# Reading a nanobody interface on a DUF2750 protein

The target is a DUF2750 domain-containing protein from Gammaproteobacteria: MTRRYLILAEAKSALSRNKEIEIFLGGFQVGSKNAIRWASFSASNQEVVGNVWEALDEGSEDYLDIYSFSPVSGEWDEPVKSVCASSLEQVLEELRVSNSRIVNSGIVQDEYASYLSSNT

The starting binder is a 123-residue nanobody: DVQLVESGGGLVQPGGSLRLSCAASGFTVSSRPTSWFRQAPGKEREFIGAIFGDRGKTYYADSEKGRFTISRDNSKNTLYLQMNSLRPEDTAVYYCAAAQFHSRLVKSDIAYWGQGTLVTVSS

The site mixes aromatic target residues (W38, W53, Y63, Y67, W76) with acidic ones (E58, D65, E75, D77, E78), many of them in loops. The nanobody meets it mainly through CDR2 and CDR3. Numbering is sequential along each chain and follows no antibody scheme.

All structures and binding changes here are computed, and none has been checked by experiment. Each mutant is built on and compared with the baseline, the best design so far.

## R55N and R104L

In CDR2, R55 touches target Y63 and hydrogen-bonds to the backbone of target D62. In CDR3, R104 lies among target W38, W53 and Y67, bonding to nearby backbone and pairing with D77. Together, R55N and R104L likely disfavor complex formation.

No reliable pose emerges, so the new contacts are unknown. Removing two positive charges at an acidic site is a plausible cost.

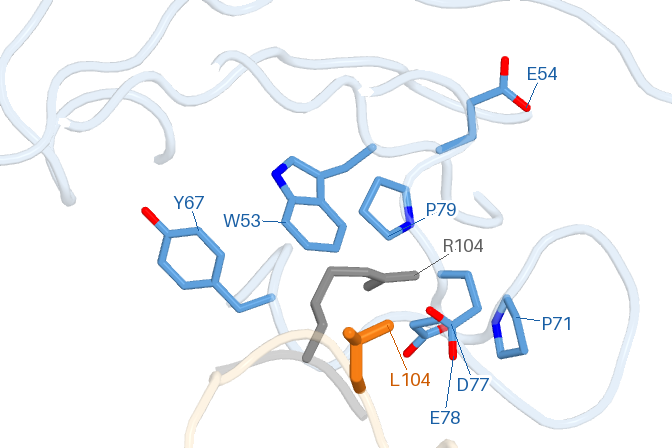
R104L, with the mutant laid onto the earlier pose near target W53, Y67 and D77; the old side chain is gray, the new one orange and target residues blue. The close-ups each come from a single predicted structure, whose polar contacts are dashed; the text follows the consensus of the predictions, so the two can differ.

## R55M

Here binder R55 alone changes, trading the side chain that reaches target D62 and Y63 for methionine. The model's output for R55M is impaired binding.

The mutant cannot be placed with confidence. Methionine is long and flexible but cannot donate arginine's hydrogen bond, and perhaps offers too little in return.

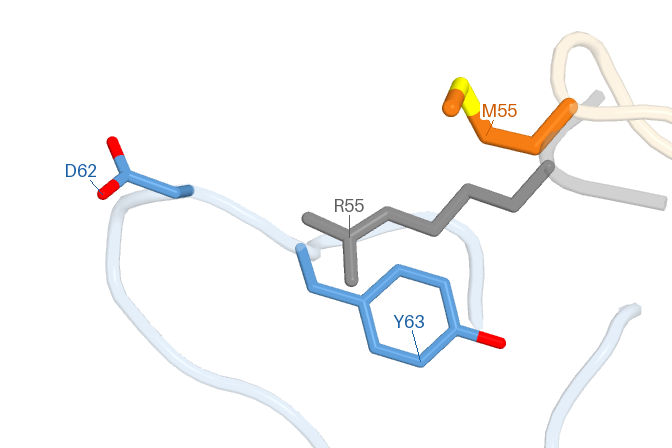
R55M beside target D62 and Y63.

## F52Y and K57V

In CDR2, F52 rests on target S68, while K57 forms a salt bridge with target E58 and a hydrogen bond to S70. The F52Y/K57V mutant is expected to bind on par with the baseline.

Its pose is uncertain, and we cannot tell whether both substitutions are neutral or one offsets the other. Neither is kept.

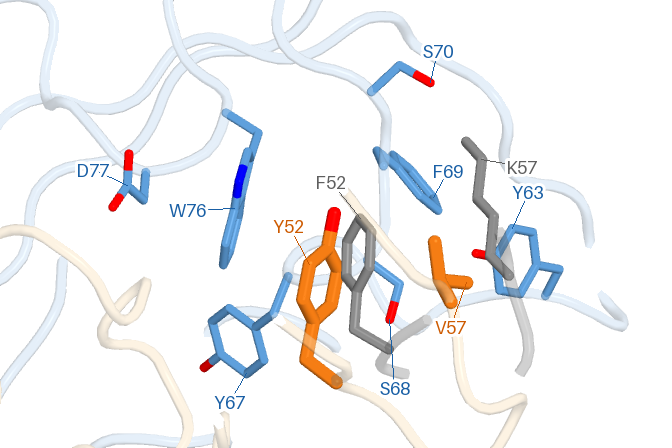
F52Y and K57V near target Y67, S68, S70 and D77.

## R104I and V106Y

Both CDR3 residues touch target W53, and R104 also ties into the target's backbone and D77. Carrying R104I and V106Y, the binder is predicted to bind worse than the baseline.

There is no trustworthy geometry to inspect. Isoleucine cannot reproduce arginine's polar bonds, though the bulkier tyrosine may also contribute.

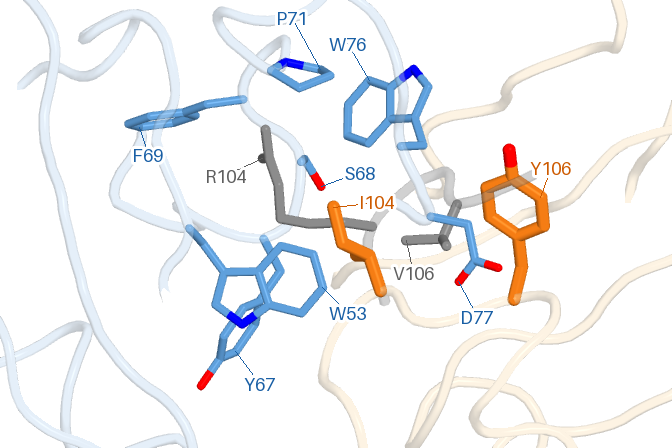
R104I and V106Y with target W53, Y67 and D77.

## K57F

This substitution puts an aromatic ring in place of the binder lysine that engages target E58 and S70. The modeled complex suggests that K57F loosens binding relative to the baseline.

The pose remains unresolved. Losing the salt bridge may matter, but K57V is tolerated alongside F52Y, so the ring's bulk could matter too. The starting design is still the baseline.

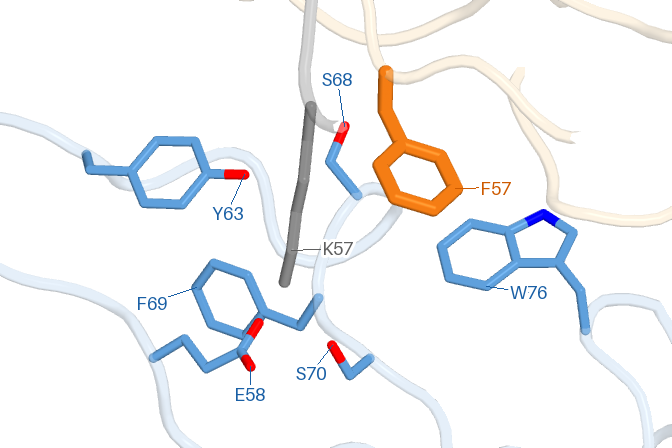
K57F near target E58, Y63 and S70.

## R55Y and S103H

Binder R55 contacts target D62 and Y63, and S103 in CDR3 sits against target Y67. With R55Y and S103H, predicted binding gets much better.

Binder Y55 lies against target Y63 and D65. H103 keeps the Y67 contact and adds hydrogen bonds to target E20 and S105. Tyrosine may supply a broad face that asparagine and methionine lack, while histidine reaches farther than serine, but the credit cannot be divided. A few hydrogen bonds disappear elsewhere. Both substitutions enter the baseline.

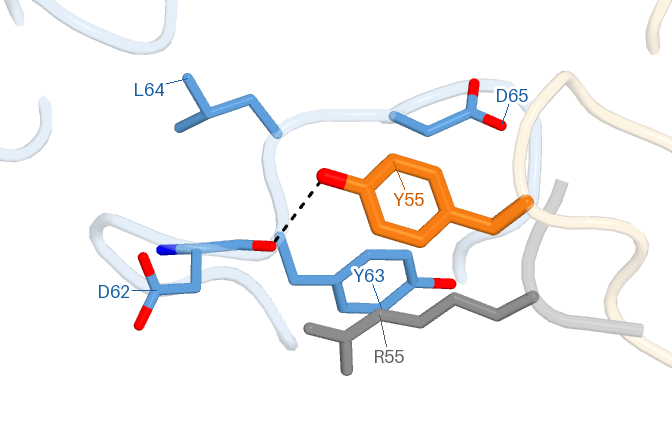
R55Y with target D62, Y63 and D65.

## R104D and V106Y

Binder R104 sits among the target's aromatic rings, paired with D77, and V106 touches target W53 and D77. The combination of R104D and V106Y likely disfavors complex formation.

The nanobody shifts. D104 only grazes target D77, Y106 makes a backbone hydrogen bond with that residue, and binder K57 loses its salt bridge. A carboxylate beside D77 probably turns attraction into repulsion, although this pair does not isolate the effect.

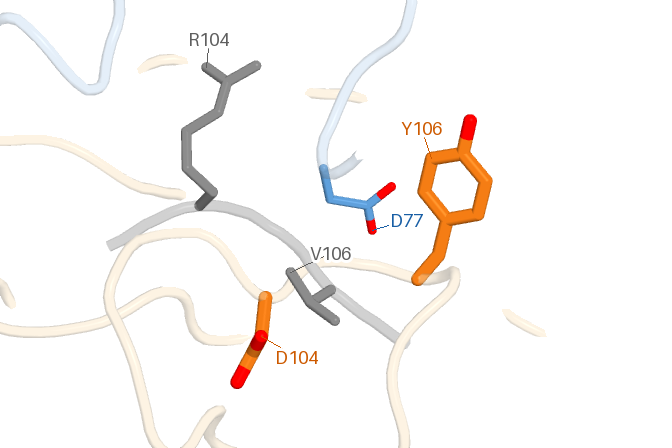
R104D and V106Y near target D77, with the old binder laid onto the new pose.

## F52Y and Y59R

In CDR2, F52 contacts target S68 and Y59 leans on target E75. For F52Y with Y59R, the model reports greatly improved binding.

R59 forms a salt bridge with target D77 and touches P71. Y52 also hydrogen-bonds to D77 and lies against target Y67 and S68, while binder L105 gains contact with D77. Giving this acidic residue more partners plausibly explains the gain, without telling us which substitution matters more. Both are carried forward.

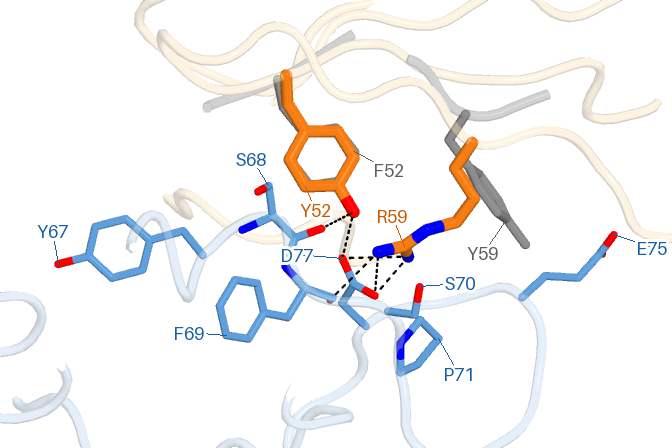
Y59R and F52Y with target Y67, S68, P71 and D77.

## Y52E and L105F

Binder Y52 touches target Y67 and S68 and bonds to D77. L105, in CDR3, rests on target W76 and D77 and pairs with the D77 backbone. The Y52E/L105F mutant is expected to bind far more weakly than the baseline.

F105 preserves the leucine's contacts, whereas E52 brings negative charge close to target D77. Repulsion is the likelier explanation, though a cost from the larger ring cannot be excluded.

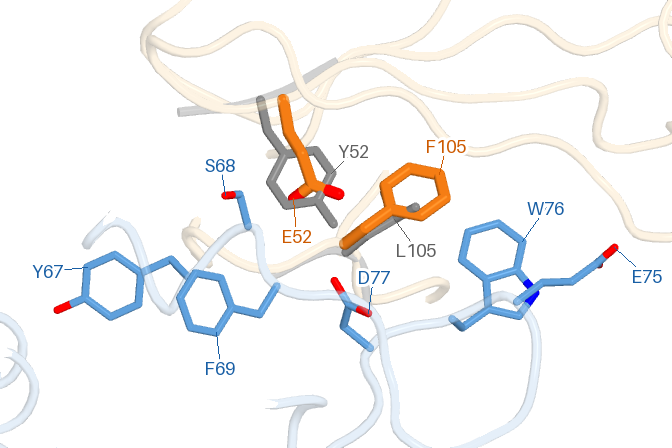
L105F and Y52E near target S68, W76 and D77.

## R59H

Binder R59 touches target P71 and makes a salt bridge with D77. Carrying R59H, the binder is expected to bind far worse than the baseline.

H59 contacts target E75 and its backbone instead, and binder Y52 and L105 each lose a hydrogen bond to D77. This single substitution points to the value of arginine here: histidine, shorter and mostly neutral, probably cannot sustain the network around D77.

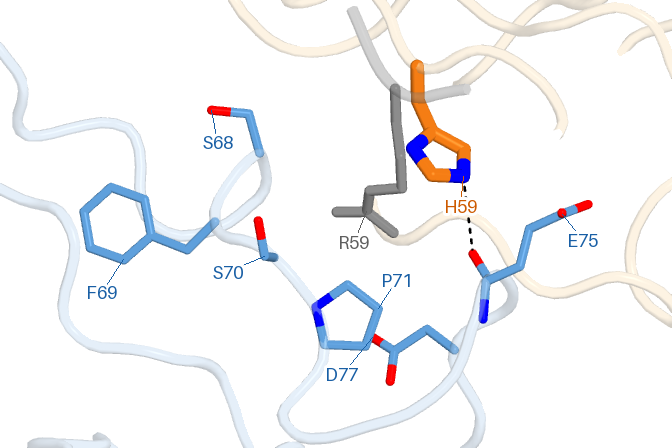
R59H with target P71, E75 and D77.

## H102W and V106R

In CDR3, H102 lies against target W53, and V106 touches target W53, E78 and P79. The modeled complex suggests that H102W with V106R loosens binding substantially.

W102 contacts target Y67 instead of W53. R106 gains a salt bridge with target E78, but binder Y52, L105 and K107 each lose a contact. The larger side chains may disturb their neighbors; an added charge pair evidently does not guarantee a better prediction.

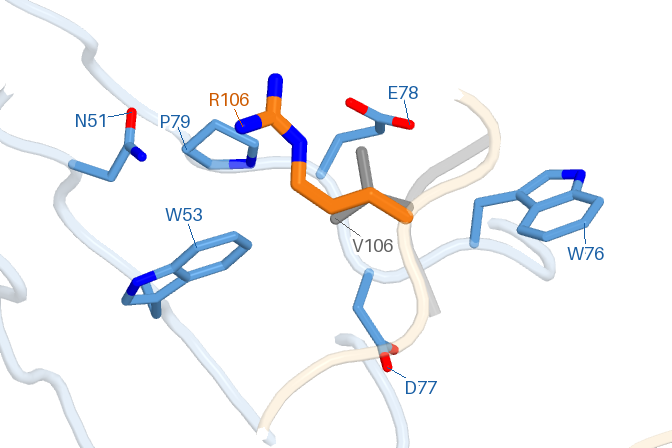
V106R beside target W53, E78 and P79.

## Y52V

Binder Y52 spans target Y67 and S68 and hydrogen-bonds to D77. When it comes to Y52V, computed binding gets better.

V52 keeps only the S68 contact, and binder R59 gains a hydrogen bond to the backbone of that residue. Several other contacts disappear, so the contacts alone do not explain the improvement. A smaller neighbor may let R59 settle more favorably. The tyrosine hydroxyl appears dispensable, and V52 joins the baseline.

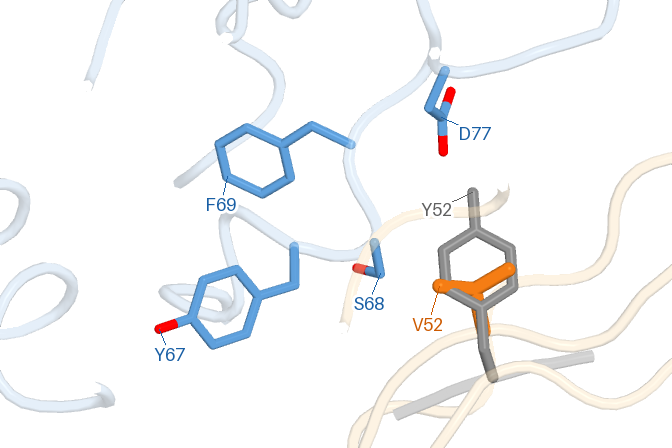
Y52V with target Y67, S68 and D77.

## V52D and K107L

Binder V52 touches target S68. K107, in CDR3, lies along target W76 and makes a backbone hydrogen bond with E78. V52D and K107L together likely disfavor complex formation strongly.

D52 bonds to target S68 but sits near the acidic D65, and binder R59 loses its bonds to the target backbone. L107 scarcely reaches target D77. Both charge repulsion and lost W76 packing could contribute.

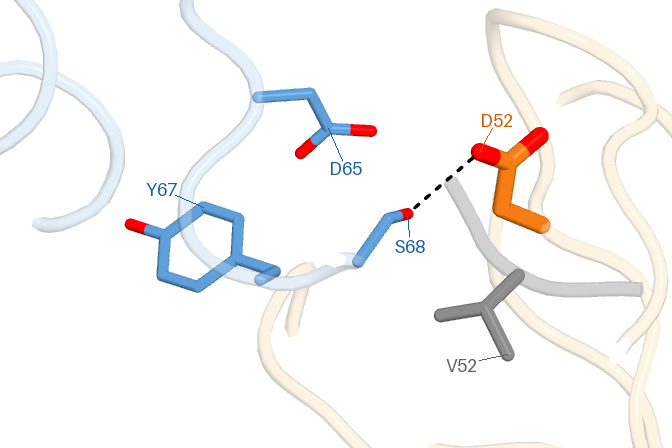
V52D near target D65, Y67 and S68.

## K57T and L105I

Binder K57 pairs with target E58, while L105 contacts target W76 and bonds through its backbone to D77. The K57T/L105I mutant is predicted to show weaker binding than the baseline.

I105 retains those contacts. T57 exchanges the salt bridge for hydrogen bonds to target Y63 and S68, and binder R59 loses its bond to S68. That exchange may be unfavorable, though isoleucine's branching could also carry a cost.

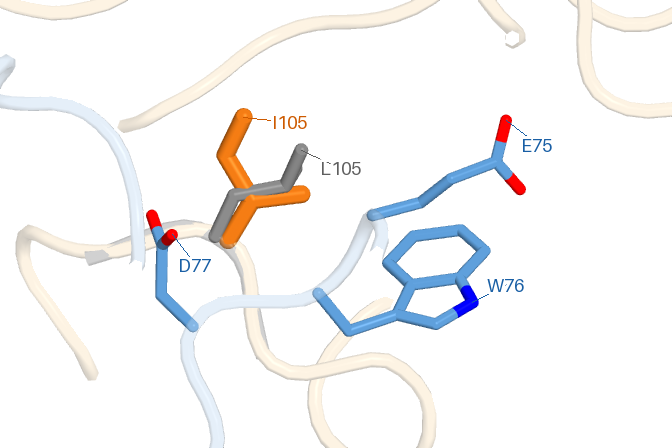
L105I beside target E75, W76 and D77.

## H103M and L105R

In the current baseline, binder H103 rests on target Y67, and L105 engages target W76 and D77. Carrying H103M and L105R, the binder is predicted to bind far worse.

The pose changes, with M103 against target E20 and W53 and R105 also on W53. The backbone pairing with D77 disappears, as do the salt bridges from binder K57 and R59. Arginine may be ill suited to the leucine's hydrophobic seat, but either substitution could drive the movement.

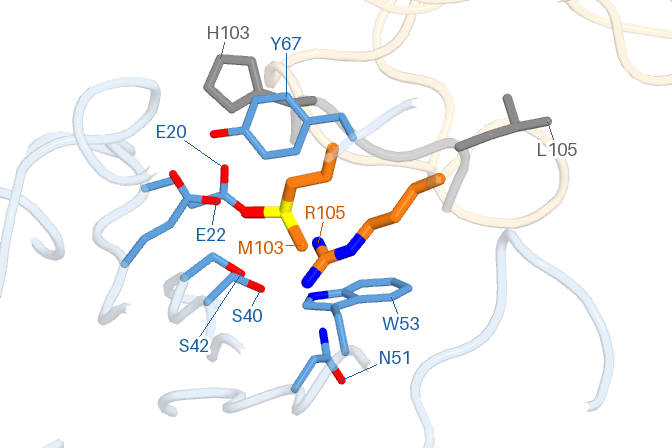
L105R and H103M near target E20, W53 and Y67, with the old binder laid onto the new pose.

## R104I and L105Y

Binder R104 connects the target's aromatic cluster, backbone and D77, next to L105 on target W76. The modeled complex suggests that R104I with L105Y greatly loosens binding relative to the baseline.

The nanobody moves, and both new side chains lie on target W76. The polar bonds from these positions vanish, along with the salt bridge from binder R59. Hydrophobic contact seemingly cannot replace that network, and the baseline stands.

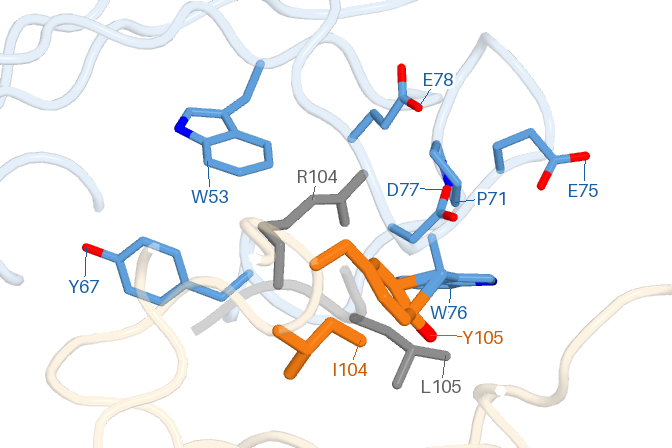
R104I and L105Y with target W53, Y67, W76 and D77.

## The resulting design and what the target wants

The best design carries F52V, R55Y, Y59R and S103H: DVQLVESGGGLVQPGGSLRLSCAASGFTVSSRPTSWFRQAPGKEREFIGAIVGDYGKTRYADSEKGRFTISRDNSKNTLYLQMNSLRPEDTAVYYCAAAQFHHRLVKSDIAYWGQGTLVTVSS

Its interface is modeled with confidence, and it is predicted to bind far better than the starting nanobody.

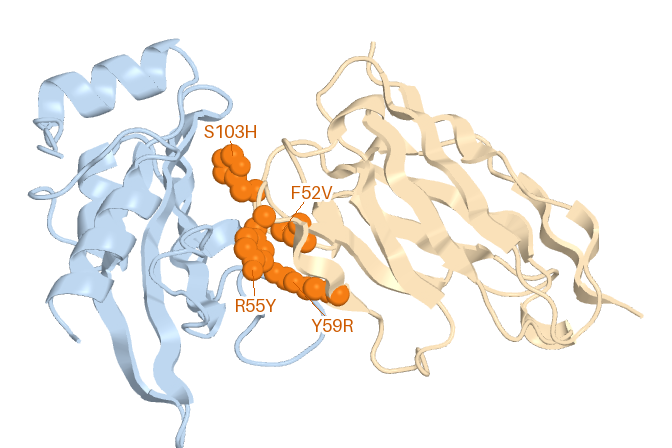
The whole final complex, with the target pale blue, the binder pale orange and side chains that differ from the start as orange spheres.

The predictions favor a binder organized around target D77. Arginines at binder positions 59 and 104 pair with it and bond to nearby target backbone, with R104 also lying against W38, W53 and Y67. Every mutant lacking R104 fares worse, although each carries a second substitution. Leucine at 105 adds backbone pairing with D77 and covers target W76 together with binder F47, K107 and I110.

Around that core, the predictions favor a small nonpolar residue at binder position 52, and tyrosine at 55 with histidine at 103, against target Y63 and Y67 respectively. Lysine at 57 is worth keeping for target E58, though valine is tolerated there alongside F52Y. Binder H102 and V106 suit target W53 better than the bulkier pair tried.

The models argue against acidic residues at binder positions 52 and 104, hydrophobic replacements for R104, and histidine in place of R59. Extra positive charge is no general remedy either, since the mutants with arginine at 105 or 106 fare much worse. On this acidic surface, charge appears to help where it also preserves the aromatic packing and backbone hydrogen bonds.